Side-chain changes in a minibinder against an L,D-TPase domain protein

The target is an L,D-TPase catalytic domain-containing protein from Thermomonosporaceae.

Target sequence: MRLQLALVALTAASAALVATPAQAAAHPVLKPGAKGKHVTYLQKALKARHYDPGAINGRYGQDLRFAVLAFQKVNGLKPTGTVGGGTWSALAHPRNPARIISGGAANRVEVSKKHQLVVVYRNDKVQLITLTSTGSGKRYCYKGSCSIARTPSGDFKVYRKINGVRHAPLGTLYKPLYFYKGYALHGSPSVPLYPASHGCARLPMRHTADLVFKIVPIGTRVYVR

Starting minibinder sequence: MNDYMEGLYFGEEARRYLDGLQKMVEGTASHFSSDQARRMRRYLAEMNELNRRWPSASPEERREIRRRFGEALKRLVAILDGQE

In silico complex, binder last:
């Protein structure tokens, strides 16, 4: 009787402590269209981790969705845009984005074709993490001439910036940062999770594209892998 | 193309998104044919009207608004990307 009572008390305490997911109870599931203080908290948390949620306004809009998708990709989660227990847990213990190079310039842009991510580094520290959509790899034709919609891999630098909208064979470009021939990082209304461009690296517009244009000067090294 | 609509909801967010598209269209209109420019302006006008109707729309009307908005957006982006 004496030993069995002590054993039951120990097992009961252990079982009770293991069963309570406090973090899941503390944060609601957030989806596009949500609003209120929990959305404001999410926006602040992502911004502190170098994502761009857009305005900190307590509204789950498209800018916040892009930031959630990028965060989910970096943290090995399915990029759904729904912030559930897995995403909240990752926000408490975020991963660093994978580097696509070693020994690159301390001030640089890394374009990952594999992951469809752009990471801006300043002084070899992450400054901004965002989505991109690069070349689809499909054939496209423009004024009777056809080519393959590839984003070239290589080591480049930003050589031209246009503070405006440009119509070009590779598409309509919002605030392009050119890094090689007609290839640019630029804002686009179409940034799916898969490669869909004619070869440029599309960025979410407008807030993210405006931010990249502001923080990436001419001469910045651009590494595409 | 449904990816354009994910995360976009009607009201102030859609209005700001459409303002950005309007600036993109106006900034490049001279590079498009008269027909392309007219179609782009028509799609923007339709999307703005659909967004204005959303708050008072029934659930059935909202389904149709979302479908028409998505189609107009798809067509507008296709012109901007040189596909139409």
């Amino acid at each position: 009787m004496r030993l069995q009572l002590a054993l039951v008390a120990l097992t009961a305490a252990s079982a009770a402590l293991v069963a309570t997911p406090a973090q899941a109870a503390a944060h609601p599931v957030l989806k596009p269209g949500a609003k209120g203080k929990h959305v404001t908290y999410l926006q602040k948390a992502l911004k502190a981790r170098h994502y761009d949620p857009g305005a900190i306004n307590g509204r789950y809009g498209q800018d916040l969705r892009f930031a959630v998708l990028a965060f989910q990709k970096v943290n090995g989660l399915k990029p759904t845009g729904t912030v559930g227990g897995g995403t909240w847990s990752a926000l408490a213990h975020p991963r660093n984005p994978a580097r696509i190079i070693s020994g690159g310039a301390a001030n640089r842009v890394e374009v990952s074709k594999k992951h469809q991510l752009v990471v801006v580094y300043r002084n070899d520290k992450v400054q901004l993490i965002t989505l991109t959509s690069t070349g689809s790899g499909k054939r496209y034709c423009y004024k009777g001439s056809c080519s393959i919609a590839r984003t070239p891999s290589g080591d480049f630098k930003v050589y031209r910036k246009i503070n405006g909208v440009r119509h070009a064979p590779l598409g309509t470009l919002y605030k392009p940062l050119y890094f090689y021939k007609g290839y640019a990082l630029h804002g686009s209304p179409s940034v799916p999770l898969y490669p869909a461009s004619h070869g440029c690296a599309r960025l979410p517009m407008r807030h993210t594209a405006d931010l990249v244009f502001k923080i990436v000067p001419i001469g910045t090294r651009v590494y595409v892998r | 193309m449904n990816d354009y609509m994910e995360g976009l909801y009607f009201g102030e967010e859609a209005r700001r998104y459409l303002d950005g598209l309007q600036k993109m269209v106006e900034g490049t209109a001279s590079h498009f044919s008269s027909d392309q420019a007219r179609r782009m302006r028509r799609y923007l006008a339709e999307m703005n009207e659909l967004n204005r109707r959303w708050p008072s729309a029934s659930p059935e009307e909202r389904r149709e608004i979302r479908r028409r908005f998505g189609e107009a957006l798809k067509r507008l982006v296709a012109i901007l990307d040189g596909q139409e």

All structures and outcomes described here come from computational prediction, and none has been confirmed by experiment.

The first candidate, E13K+D81E, is expected to be a weaker binder than the starting design, which remains the reference, meaning the best design so far. Binder Glu13, in helix 1, rests against target Gly61 and hydrogen-bonds to the backbone of Gln62, while binder Asp81, in helix 3, only grazes target Thr172, His198 and Arg202. The changed binder cannot be placed reliably. Reversing the charge at position 13 is a plausible cause, but its effect cannot be separated from that of the longer acid at 81.

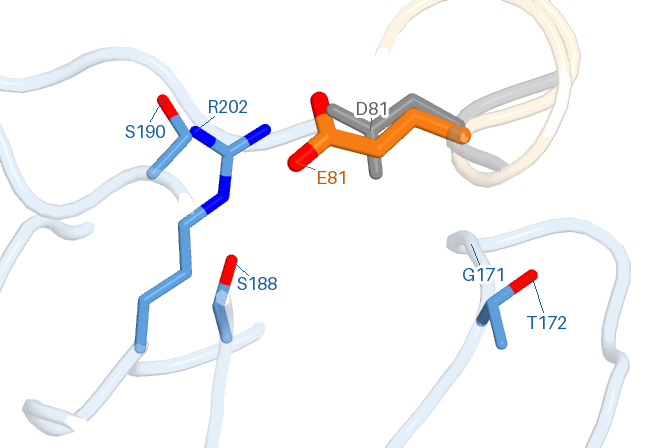
D81E, laid onto the earlier design's pose, near target Thr172 and Arg202, with the old side chain in gray, the new one in orange and target residues in blue. Throughout, dashed lines are the polar contacts of just the one model drawn; the text follows the consensus of the predictions, so the two can differ.

Q83D is expected to enhance affinity. In the binder's C-terminal loop, Gln83 hardly reaches target His198, whereas Asp83 forms a hydrogen bond with it. A carboxylate is a good acceptor for a histidine ring NH, which probably accounts for the gain. This candidate becomes the reference.

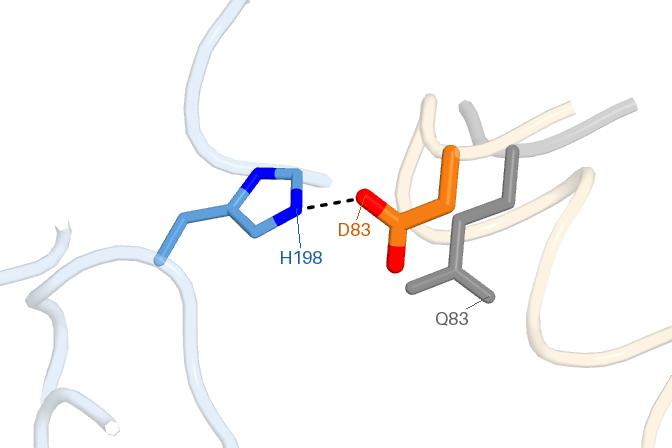
Q83D beside target His198.

With Y17I, the design is expected to be a weaker binder, and the change is dropped. In the reference, Tyr17 of binder helix 1 lies against target Gln62 and Pro189 and hydrogen-bonds to the proline's backbone. With isoleucine, the binding position is uncertain. Aromatic rings stack well on proline, and isoleucine offers neither a ring nor a hydroxyl, so either loss may matter.

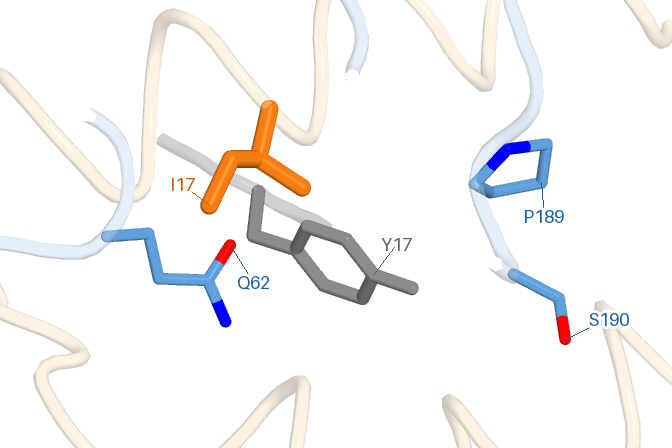
Y17I with target Gln62, Pro189 and Ser190.

W54L is expected to leave affinity about the same. Neither tryptophan nor leucine at this position in binder helix 2 keeps a steady contact with the target, which likely explains the indifference. Elsewhere, the backbone of binder Asp3 gains a hydrogen bond to target Arg65, without evident benefit. The reference keeps Trp54.

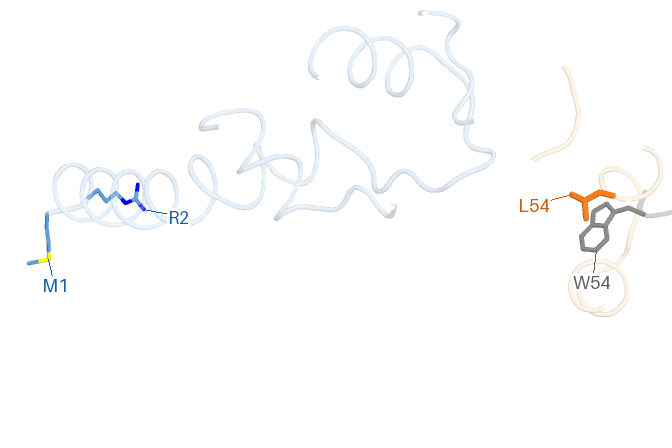
W54L with target Met1 and Arg2.

The change L8Y is expected to reduce affinity. Leu8, in the binder's N-terminal loop, only brushes target Gln62, yet the tyrosine candidate has no dependable placement. So light a contact does not explain the result. Leu8 stays.

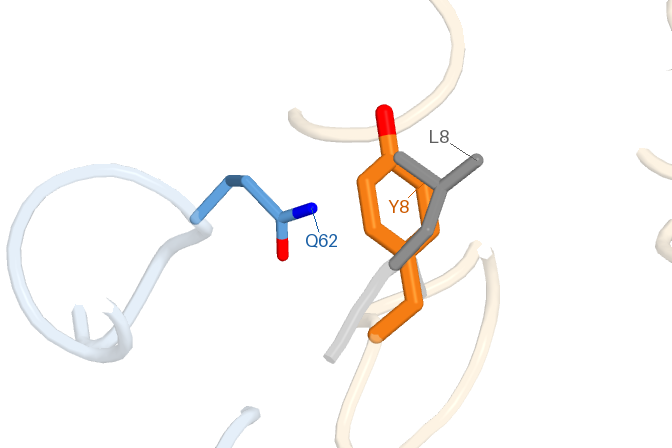
L8Y near target Gln62.

The Y17H candidate is expected to be a much weaker binder. The model no longer settles on a binding arrangement. Histidine is aromatic and can form hydrogen bonds, but it is shorter and more polar than tyrosine, and may be unable to cover target Gln62 and Pro189 while reaching the proline's backbone. Together with Y17I, this suggests that neither hydrophobicity nor a ring alone replaces binder Tyr17, which is retained.

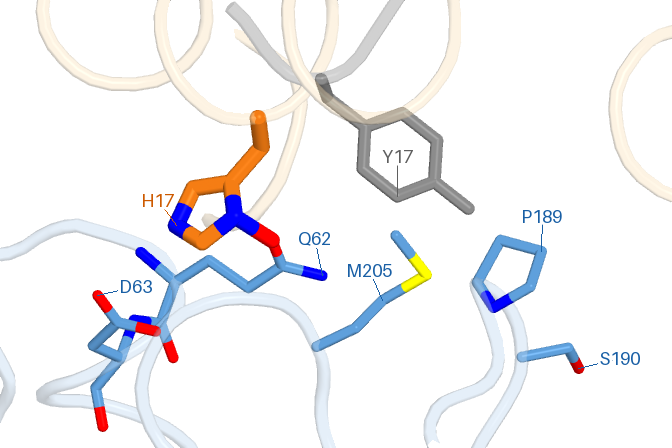
Y17H among target Gln62, Asp63, Pro189, Ser190 and Met205.

L21R is expected to reduce affinity sharply. Leu21, a turn further along binder helix 1, also presses against target Pro189, and with arginine the complex is not predicted with confidence. The nonpolar proline ring offers nothing to compensate a buried charge, a likely reason for the loss. The reference is unchanged.

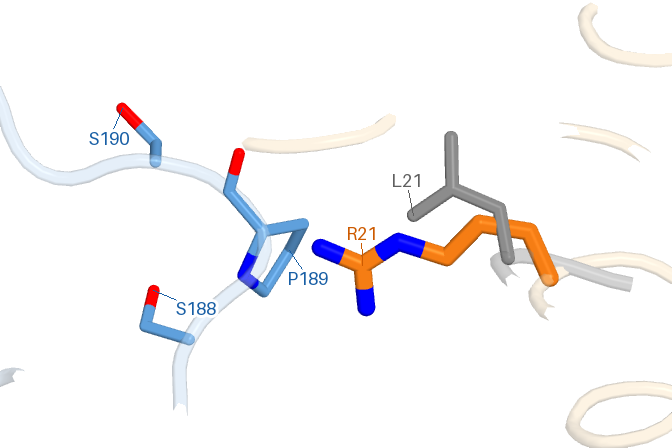
L21R, laid onto the earlier design's pose, with target Ser188, Pro189 and Ser190.

Carrying L80T, the design is expected to be a far weaker binder, so leucine is kept. Leu80 in binder helix 3 nestles against target Thr172, and its backbone hydrogen-bonds to that residue's backbone and side chain. No reliable placement emerges for the Thr80 candidate. Threonine has the same backbone groups, but it is smaller, more polar and less suited to a helix, so it may undo the packing and local shape that align those bonds.

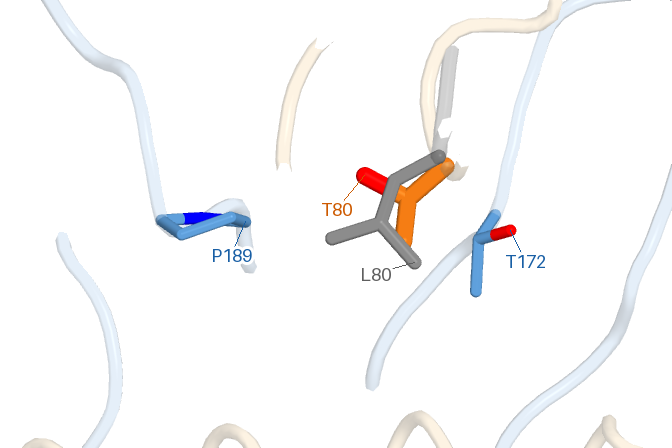
L80T with target Thr172 and Pro189.

D3M+Y9Q is expected to enhance affinity greatly. Both positions lie in the binder's N-terminal loop. Asp3 has only marginal contact with target Tyr194, whereas Met3 settles onto target Pro192. Binder Tyr9 rests on target Pro32 in the reference, while Gln9 merely skims Pro32, Gly33, Tyr60 and Gly61. Binder Tyr17 also loses its packing against target Gln62 and its hydrogen bond to Pro189, so those contacts appear dispensable in this setting. The nonpolar pairing of methionine with proline is an appealing explanation, but neither change is tested alone. Both pass into the new reference.

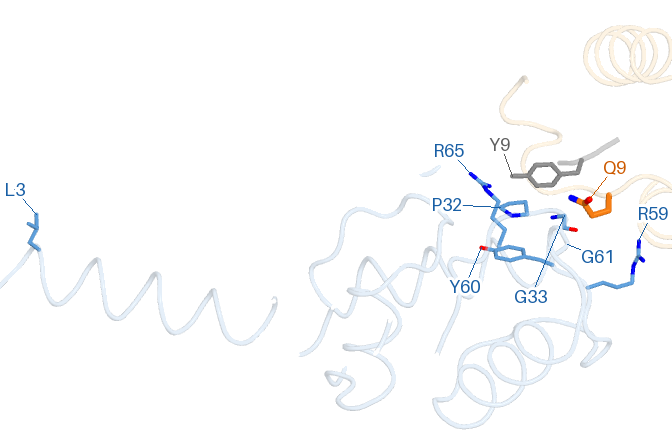
Y9Q near target Pro32, Gly33, Tyr60 and Gly61.

The E6F candidate is expected to be a weaker binder. Glu6, in the same binder loop, lies along target Arg65 and forms a salt bridge with it. Phe6 instead contacts target Phe66, Val191 and Pro192, and binder Met3 loses its hold on Pro192. The ring apparently competes for a surface already in use while giving up a charge pair, so new hydrophobic contacts need not be a net gain. Glu6 remains.

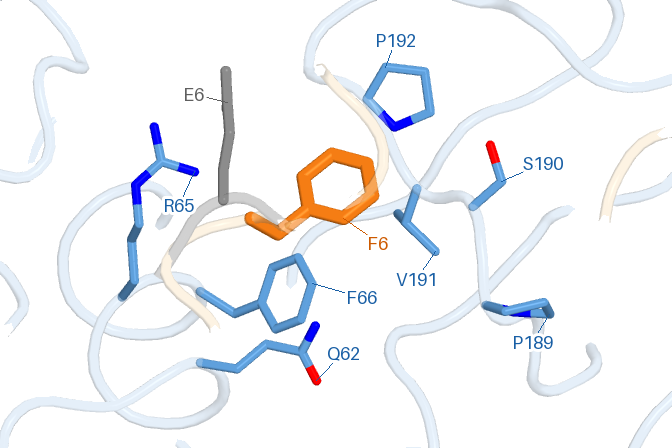
E6F with target Arg65, Phe66, Val191 and Pro192.

M24F is expected to reduce affinity severely. Met24 of binder helix 1 fits among target Val165, Thr172, Tyr174, Pro189 and Met205, and phenylalanine leaves the binder's position unresolved. Both side chains are hydrophobic, so shape is the likelier issue: methionine can bend to follow an irregular hollow where a rigid ring cannot. The change is set aside.

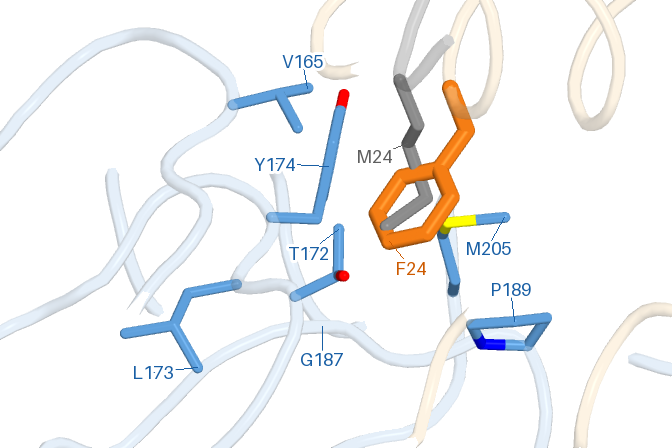
M24F among target Val165, Thr172, Tyr174, Pro189 and Met205.

With G20L, the design is expected to be a stronger binder. Gly20 in binder helix 1 scarcely meets target Met205 and Arg206, whereas Leu20 lies against both and against Tyr174. Leucine probably fills space that glycine leaves empty, and it also favors a helix more. Nearby binder Met24 gives up its contacts with target Thr172 and Pro189, apparently an affordable trade. This candidate is now the reference.

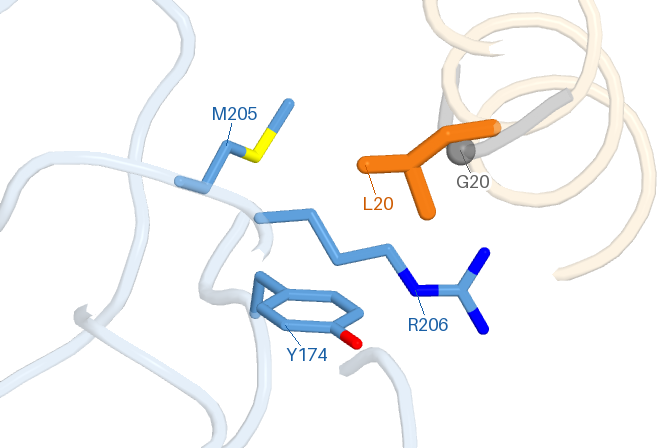
G20L with target Tyr174, Met205 and Arg206.

The pair M3E+L8F is expected to reduce affinity. In the reference's N-terminal loop, Met3 covers target Pro192 and Tyr194, and Leu8 now sits against target Gln62. Glu3 exchanges its position's packing for a hydrogen bond to Tyr194, Phe8 makes only glancing contact with Gln62, and binder Glu13 no longer rests on target Gly61. The lost packing seems to outweigh the new bond, though the share of each change is unknown. Neither is kept.

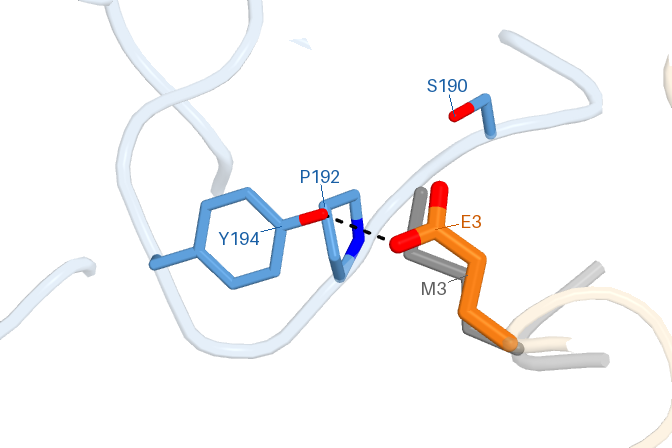
M3E near target Ser190, Pro192 and Tyr194.

The V77Y candidate is expected to be a much weaker binder. Val77 meets target Pro189 from binder helix 3, and with tyrosine there is no trustworthy model of the complex. Binder Leu21 shares this proline, so there may be room only for a compact side chain. Valine stays.

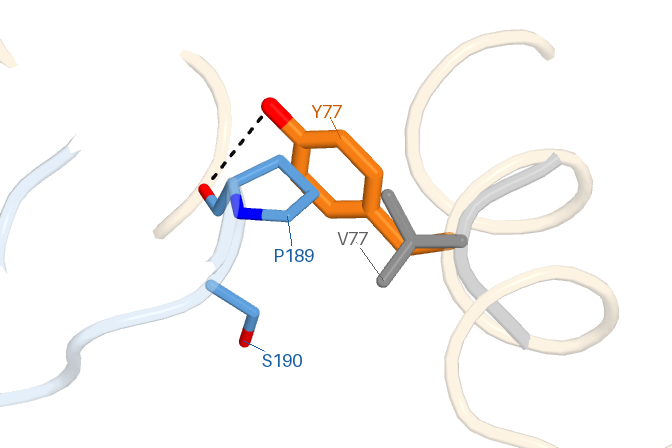
V77Y beside target Pro189 and Ser190.

L21H is expected to reduce affinity greatly, and it is not carried forward. Where Leu21 of binder helix 1 sits against target Pro189, histidine leaves the binding arrangement in doubt. Histidine and arginine differ in shape and usual charge, but both are more polar than leucine, which suggests that this spot needs a nonpolar side chain.

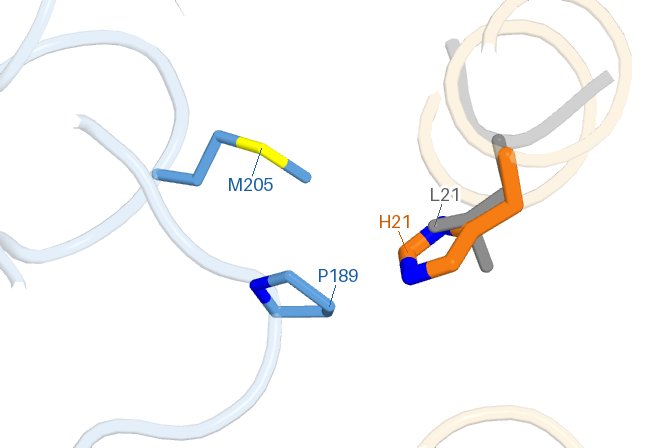
L21H with target Pro189 and Met205.

The best design overall carries D3M+Y9Q+G20L+Q83D. It is expected to be a much stronger binder than the starting design, and its interface is predicted with confidence.

Final sequence: MNMYMEGLQFGEEARRYLDLLQKMVEGTASHFSSDQARRMRRYLAEMNELNRRWPSASPEERREIRRRFGEALKRLVAILDGDE

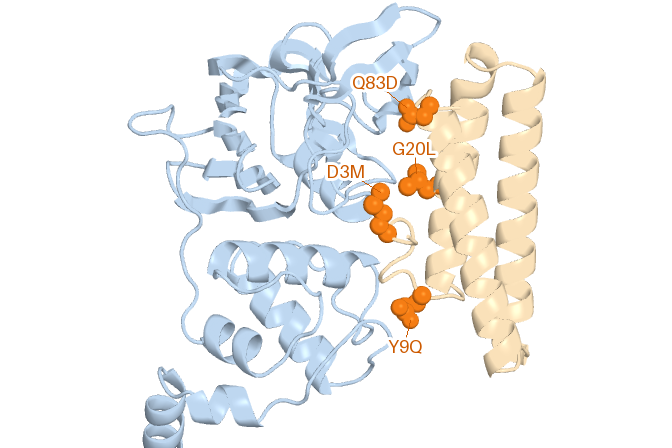
The whole final complex, with the target in pale blue, the binder in pale orange and the side chains that differ from the start as orange spheres.

Against this target, the predictions favor a closely fitted nonpolar center. Binder Leu21 and Val77 meet target Pro189, binder Leu20 covers target Tyr174, Met205 and Arg206, and the binder's flexible Met24 reaches target Val165 and Met205. Binder Leu80 adds packing and backbone hydrogen bonds at target Thr172. Tyrosine is preferred over isoleucine or histidine at binder position 17, although that comparison comes from an earlier reference and Tyr17 is not among the final design's main contacts. Binder Thr28, His31 and Phe32 gather around target His167, and binder Tyr4 lies on target Ser190, but alternatives there are untested.

Around that center, the predictions favor acidic binder residues with specific partners: Glu6 with target Arg65, Glu13 with the backbone of target Gln62, Asp83 with target His198, and Asp81, which in the final model forms a salt bridge with target Arg202. In the binder's N-terminal loop they favor Met3, on target Pro192 and Tyr194, in combination with Gln9, and Leu8 against target Gln62. They argue against polar or charged residues at binder positions 21 and 80, and against large aromatic rings at 6, 8, 24 and 77.